# Mutations at the interface between a nanobody and Rpo4

The nanobody covered a largely helical surface of the DNA-directed RNA polymerase subunit Rpo4 from Nanoarchaeota. This surface combined aromatic and aliphatic side chains with polar and charged groups, and it extended onto neighbouring loops. All structures and binding outcomes described here were predicted by computer, and none was measured.

Target sequence: MEIGEKKIISLGYTREILKKIKEKRDLSYIEERTLKYIDSVYKLSQDKEEKILNKLNEINIKDELKIQILTLLPKNEEELRAILYTNTLAKEDMEKILNIIKDV

Starting nanobody: EVQLQESGGGLVQAGGSLRLSCAASGRTAGILIMGWFRQAPGKEREFVAEIAWKSGDTYYADSVKGRFTISRDNAKNTVYLQMNSLKPEDTAVYYCAAMVVTFGLTWYWGQGTQVTVSS

In silico complex, binder last:
Amino acid sequence: MEIGEKKIISLGYTREILKKIKEKRDLSYIEERTLKYIDSVYKLSQDKEEKILNKLNEINIKDELKIQILTLLPKNEEELRAILYTNTLAKEDMEKILNIIKDV
Amino acid sequence: EVQLQESGGGLVQAGGSLRLSCAASGRTAGILIMGWFRQAPGKEREFVAEIAWKSGDTYYADSVKGRFTISRDNAKNTVYLQMNSLKPEDTAVYYCAAMVVTFGLTWYWGQGTQVTVSS
């Protein structure tokens, strides 16, 4: 659990950081598992990731939710509501999010 | 904001079995991996087993492969570790862990449950 200032950290950015660390030292087990997970699931180019994030930025939602949506890629309203948790969005905005990530 | 609660630890004779459970609560939609680590006295915490939440793919440490089985119950947001053919060297505190997407990737840990295997 984290308190204080937070920054948006995409999977692509995390991968690059871990690769740079690995050039200097052996990764811890947690770092290695994180890198392996990202490599197995992260299919987006940096350009495509940025375009999707730019479209999500047009919707008024927290930055944390944008990263979660991009990572989890909800396929329907039920999955998206689970990500939103206690946050609410208009039906129109929920449909817009699902359309933005549908082409992924 | 994911909370993990382990249960099922205890004392068992060598060759016996135990089943550990770990229930996740809170913002569980972001869970990507759940798994088990263990820490014997004076040693570093080490990986035991994990399950990828979406795919169901499992991975095990070599020292437990064939003896331990990780599984999940999606409806209960719970992961299980079936430990068979237990050996004294399996004695440790077993920690549930989850990798969760937040602003990035964050690992959450349970409080641990003691497993003691007597000879």

Residues are numbered sequentially along each chain, not by an antibody scheme, and all mutations were in the binder. At the start, binder Leu32, Ile33 and Met99 gathered around target Tyr37, while binder Glu50 formed a salt bridge with target Arg33. Framework aromatics covered target Tyr29 and Ile30. In CDR3, Val101 lay against target Gln68, Thr71 and Leu72, and binder Trp107 hydrogen-bonded to target Thr34. Each round was built on, and compared with, the best design so far, called the reference.

## Round 1. Gly26Phe and Ile33Asp

With Gly26Phe and Ile33Asp in CDR1, computed binding went down, and the starting design remained the reference. Binder Gly26 had only grazed target Tyr85, whereas Ile33 had rested against target Tyr37. The mutant could not be placed reliably, so its contacts were unknown. A carboxylate may have been a poor partner for the aromatic ring, but the added bulk at position 26 could also have been responsible.

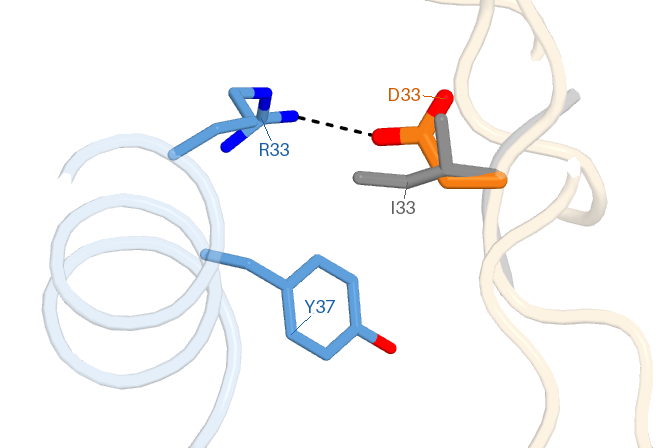
Ile33Asp is shown with target Arg33 and Tyr37, with the old side chain in gray, the new one in orange and target residues in blue. Dashes in these pictures mark polar contacts in a single prediction; the description keeps to bonds found in a majority of the models.

## Round 2. Gly30Leu and Thr102Gly

Gly30Leu in CDR1 and Thr102Gly in CDR3 together outperformed the reference in silico and were carried forward. Binder Gly30 had scarcely reached target Leu72, while the new leucine packed against target Gln68. Position 102 stayed in marginal contact with target Glu64, Ile67 and Gln68, and binder Ala29 lost its contact with target Ile83. The added leucine surface was a plausible source of the gain, although neither mutation was tested alone.

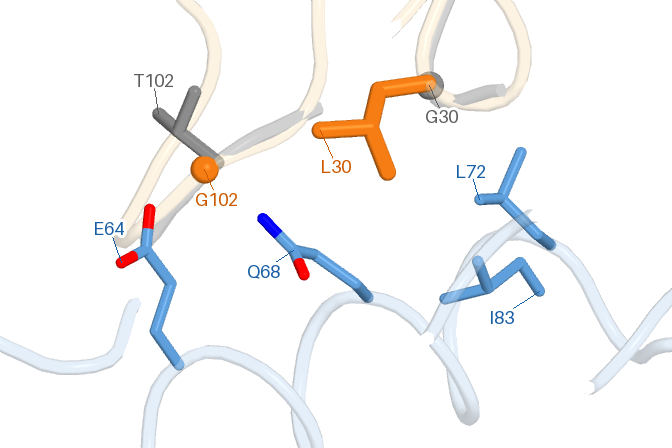
Thr102Gly and Gly30Leu are shown with target Glu64, Gln68, Leu72 and Ile83.

## Round 3. Arg27Asp and Leu32Trp

The CDR1 pair Arg27Asp and Leu32Trp sent computed binding sharply down and was discarded. Binder Arg27 had hydrogen-bonded to the backbone of target Ile83 and lain against target Tyr85, while binder Leu32 had contacted target Tyr37. No dependable arrangement of the mutant complex emerged. Aspartate lacks the reach and hydrogen-bond donors of arginine, and tryptophan needs more room than leucine, so either change might have disrupted the fit.

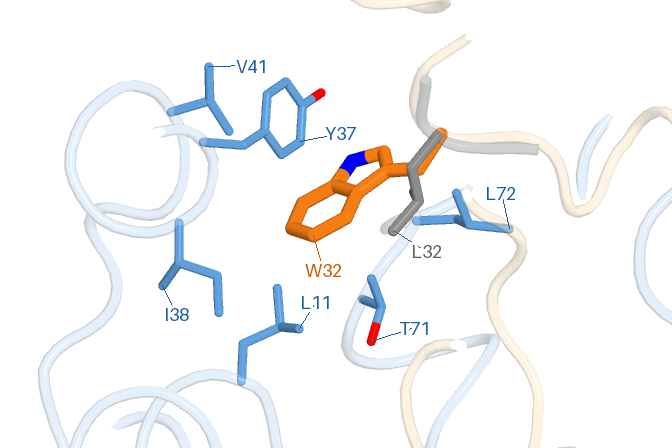
Leu32Trp is shown with target Leu11, Tyr37, Ile38, Val41, Thr71 and Leu72.

## Round 4. Met99Leu and Phe103Gly

Met99Leu and Phe103Gly, both in CDR3, raised computed binding and entered the reference. Binder Leu99 kept the methionine's contact with target Tyr37 but not that with Thr34. Binder Gly103 gave up the ring's packing against target Glu64 while preserving a backbone-to-backbone hydrogen bond with target Ile9, which needs no side chain. The backbone hydrogen bond to target Gln68 passed from binder Val101 to Gly102. The loop may have settled more comfortably, but the contacts alone did not explain the gain.

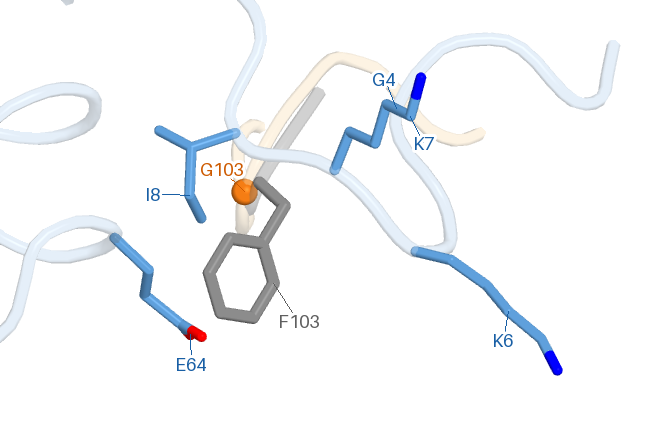
Phe103Gly is shown with target Gly4, Lys6, Lys7, Ile8 and Glu64.

## Round 5. Leu32Ile and Ile33Val

The variant carrying Leu32Ile and Ile33Val underperformed in silico and was set aside. Both CDR1 positions still touched target Tyr37, but position 32 no longer reached target Thr71, and binder Trp107 lost its packing against target Arg33. Because both mutations preserved hydrophobic character, the result suggested that side-chain length or branching mattered here.

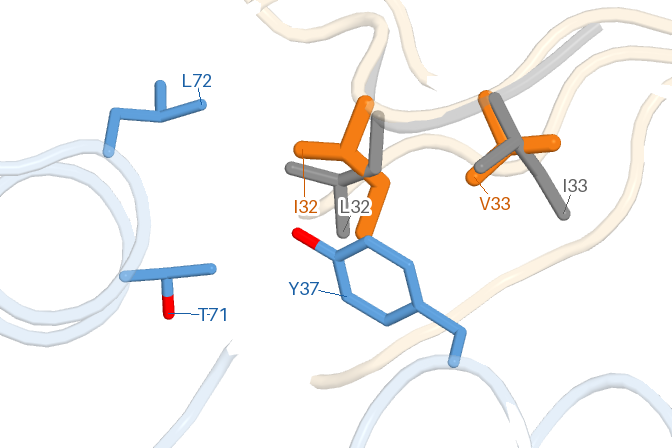
Leu32Ile and Ile33Val are shown with target Tyr37, Thr71 and Leu72.

## Round 6. Thr106Glu

Thr106Glu left computed binding essentially unchanged and was not adopted. Neither side chain at this CDR3 position made a lasting contact with the target, which probably explained why the added negative charge was tolerated without benefit.

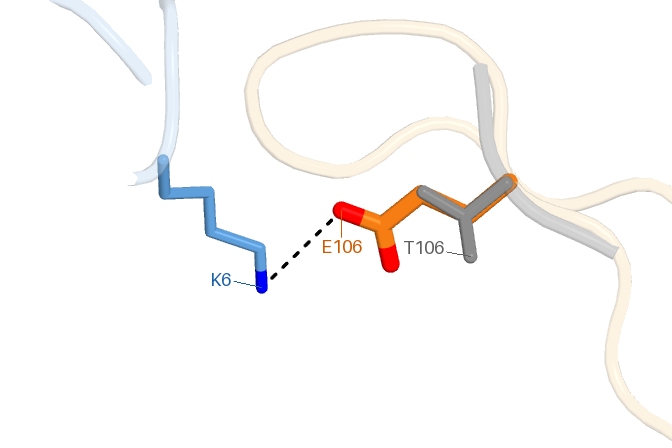
Thr106Glu is shown with target Lys6.

## Round 7. Lys54Phe and Gly102Gln

Combining Lys54Phe in CDR2 with Gly102Gln in CDR3 lowered computed binding greatly, and the reference stood. Binder Lys54 had only brushed target Leu72 and Leu73, and the phenylalanine packed against Leu72. However, binder Gln102 lost the backbone hydrogen bond to target Gln68, keeping only glancing contacts, and binder Trp107 came away from target Arg33. These losses may have outweighed the new hydrophobic contact, though the effects of the two mutations could not be separated.

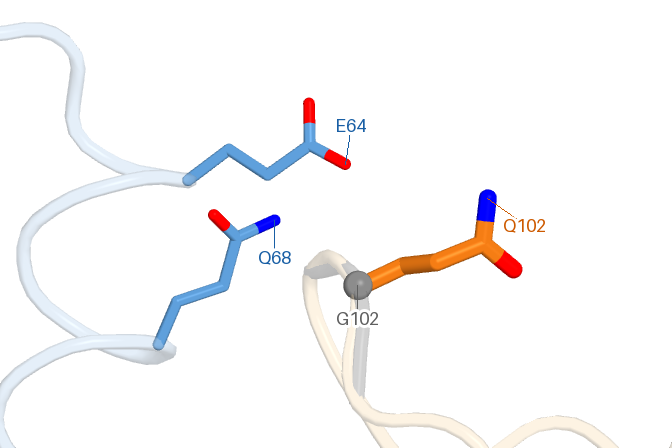
Gly102Gln is shown with target Glu64 and Gln68.

## Round 8. Ile33Leu

Ile33Leu alone outperformed the reference in silico and was retained. Both isomers packed against target Tyr37, so no new partner accounted for the difference. Leucine branches one carbon farther from the backbone than isoleucine or valine, which may have let it meet the ring at a more favorable angle.

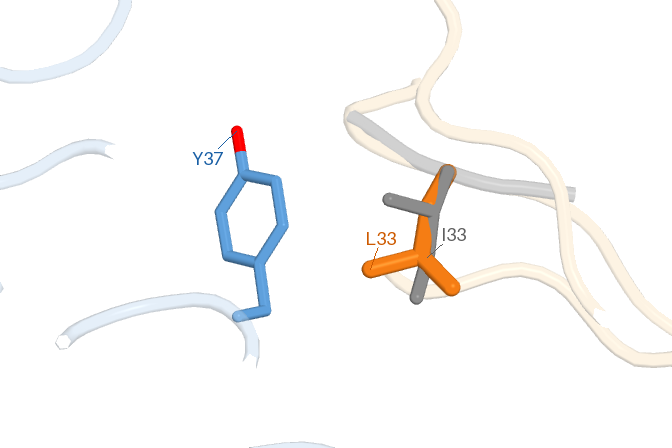
Ile33Leu is shown with target Tyr37.

## Round 9. Leu30Gly and Leu33Ile

Leu30Gly and Leu33Ile restored two starting residues, and computed binding fell steeply, so both leucines stayed. Binder Ile33 still met target Tyr37, but Gly30 no longer packed against target Gln68. Binder Arg27 exchanged its hydrogen bond to the target Ile83 backbone for a salt bridge with target Glu64, and binder Phe47 lost contact with target Arg33. The backbone bond to target Gln68 also moved back from binder Gly102 to Val101. The drop exceeded the gain in round 8, hinting that Leu30 contributed as well.

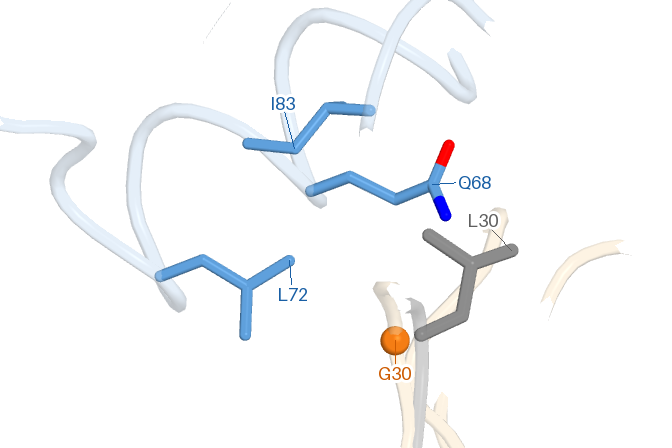
Leu30Gly is shown with target Gln68, Leu72 and Ile83.

## Round 10. Ala52Lys

After Ala52Lys in CDR2, computed binding went up, and the variant became the reference. Alanine had made no persistent contact with the target. Lysine lay along target Tyr37 and hydrogen-bonded to target Ser40. It probably suited this site because its hydrocarbon stem could cover the ring while its amino group reached a nearby hydroxyl.

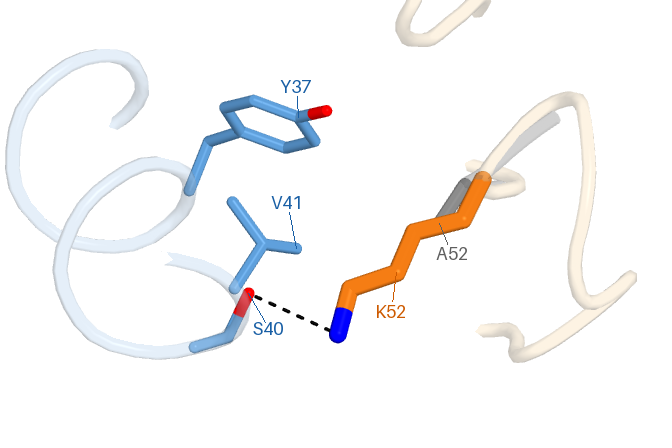
Ala52Lys is shown with target Tyr37, Ser40 and Val41.

## Round 11. Met34Val and Lys54Arg

Met34Val in CDR1 and Lys54Arg in CDR2 jointly outperformed the reference in silico, and both were kept. Binder position 34 had no stable target contact before or after. By this stage, binder Lys54 hydrogen-bonded to the backbone of target Leu72. Arginine preserved that bond and added a salt bridge with target Glu79. The ability of its guanidinium group to engage both partners was a likely explanation, although an indirect effect of Val34 was not excluded.

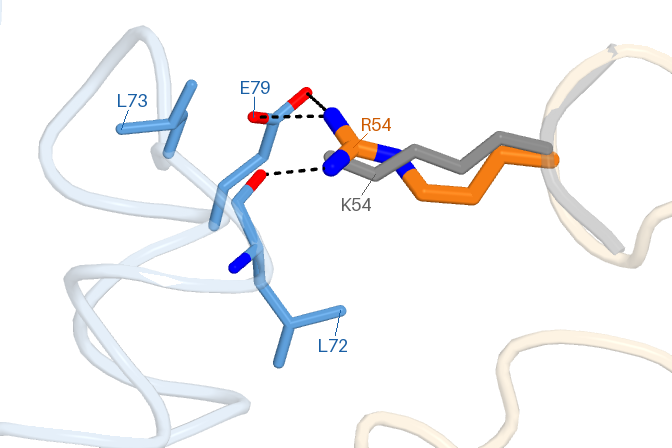
Lys54Arg is shown with target Leu72, Leu73 and Glu79.

## Round 12. Leu99Asn

Leu99Asn underperformed in silico by a wide margin and was rejected. The leucine had packed against target Tyr37, whereas asparagine merely skimmed target Thr34. The backbone of binder Gly102 switched from target Gln68 to Ile9, and framework contacts around target Tyr29 and Arg33 were reshuffled. A new salt bridge between binder Arg27 and target Glu64 did not compensate. A polar amide apparently could not replace the nonpolar surface of leucine or methionine.

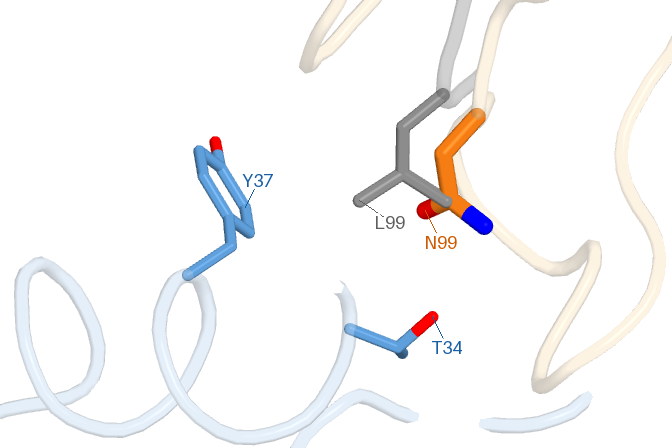
Leu99Asn is shown with target Thr34 and Tyr37.

## Round 13. Trp107Ile

With Trp107Ile in CDR3, computed binding dropped markedly, leaving the reference unchanged. The tryptophan had spanned target Ile30 and Arg33 and hydrogen-bonded to target Thr34, but isoleucine kept only the Ile30 contact. Binder Phe37, Arg45 and Lys52 also lost contacts with target Arg33, Tyr29 and Val41, respectively, although binder Phe47 gained one with Tyr29. Hydrophobicity alone seemed insufficient to replace the broad indole ring and its hydrogen-bond donor.

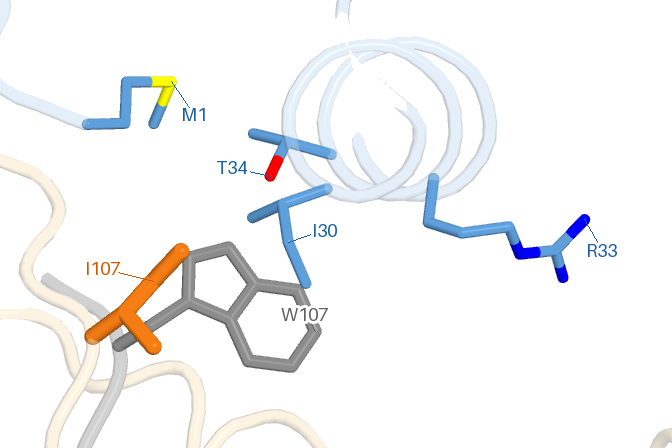
Trp107Ile is shown with target Met1, Ile30, Arg33 and Thr34.

## Round 14. Trp107Asn

Trp107Asn strongly underperformed the reference in silico, so tryptophan was retained. Asparagine touched target Ile30 but reproduced neither the packing against target Arg33 nor the hydrogen bond to target Thr34, and binder Arg45 lost contact with target Tyr29. Although asparagine can donate hydrogen bonds, it was presumably too short to place its donor where the indole did.

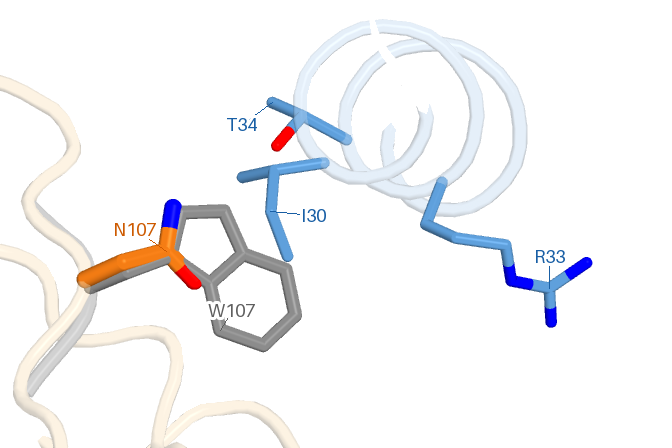
Trp107Asn is shown with target Ile30, Arg33 and Thr34.

## Round 15. Gly102Leu

Gly102Leu performed on a par with the reference in silico, and glycine stayed. Both residues hydrogen-bonded to target Gln68 through the backbone. The position could therefore accept a larger side chain, suggesting that bulk at position 102 was not by itself the cause of the drop in round 7, where this bond was lost and position 54 also changed.

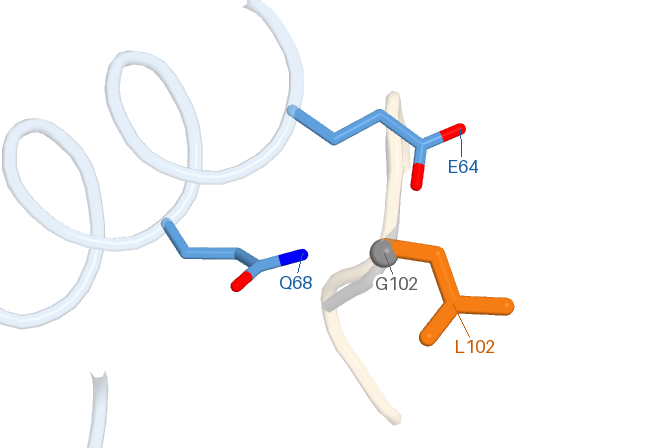
Gly102Leu is shown with target Glu64 and Gln68.

## Round 16. Arg27Leu and Glu50Thr

Arg27Leu in CDR1 and Glu50Thr in CDR2 brought computed binding down, and neither was kept. Binder Leu27 still lay against target Tyr85 but could not form the arginine's hydrogen bonds to target Gln68 and the Ile83 backbone. Binder Thr50 lost the salt bridge with target Arg33, and binder Lys52 no longer packed against target Tyr37. The missing polar interactions probably caused the decline, but the share due to each mutation was unresolved.

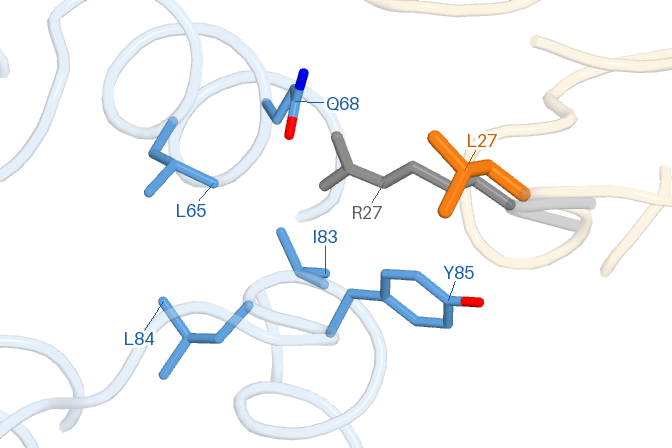
Arg27Leu is shown with target Leu65, Gln68, Ile83, Leu84 and Tyr85.

## Final design and predicted preferences of the target

The best design was the reference established in round 11, which far outperformed the starting nanobody in silico. It carried Gly30Leu, Ile33Leu, Met34Val, Ala52Lys, Lys54Arg, Met99Leu, Thr102Gly and Phe103Gly.

Final nanobody: EVQLQESGGGLVQAGGSLRLSCAASGRTALILLVGWFRQAPGKEREFVAEIKWRSGDTYYADSVKGRFTISRDNAKNTVYLQMNSLKPEDTAVYYCAALVVGGGLTWYWGQGTQVTVSS

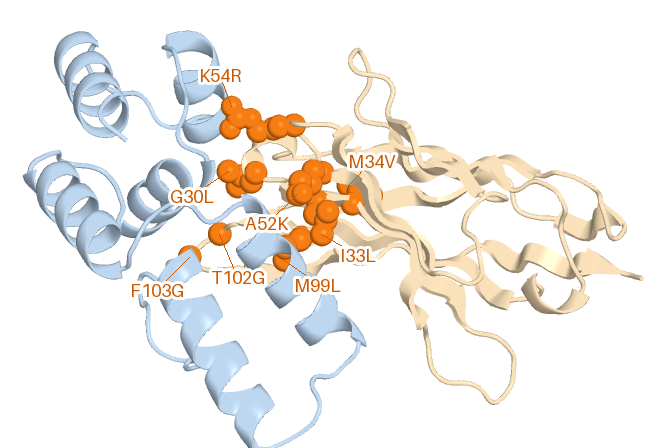
The whole final complex is shown with the target in pale blue, the binder in pale orange and the side chains that differ from the start as orange spheres.

The predictions favored a nonpolar cluster around target Tyr37, formed by binder leucines 32, 33 and 99 and the stem of Lys52, which also reached target Ser40. They strongly favored tryptophan at binder position 107, against target Ile30, Arg33 and Thr34. Single mutations supported the choices at positions 33, 52, 99 and 107. Framework aromatics, Val101 and Leu105 supplied further binder contacts but were never varied.

Paired mutations gave less direct support for binder Leu30 against target Gln68 and for charged side chains with specific partners: binder Arg27 with target Gln68 and the Ile83 backbone, binder Glu50 with target Arg33, and binder Arg54 with target Glu79. Binder positions 102 and 103 bonded through their backbones, and glycine sufficed at both.

The changes to avoid, according to the predictions, were short polar residues in the cluster around target Tyr37 and smaller replacements for binder Trp107. With less certainty, the predictions also disfavored β-branched residues at binder positions 32 and 33, and the removal of charged side chains that had partners on the target.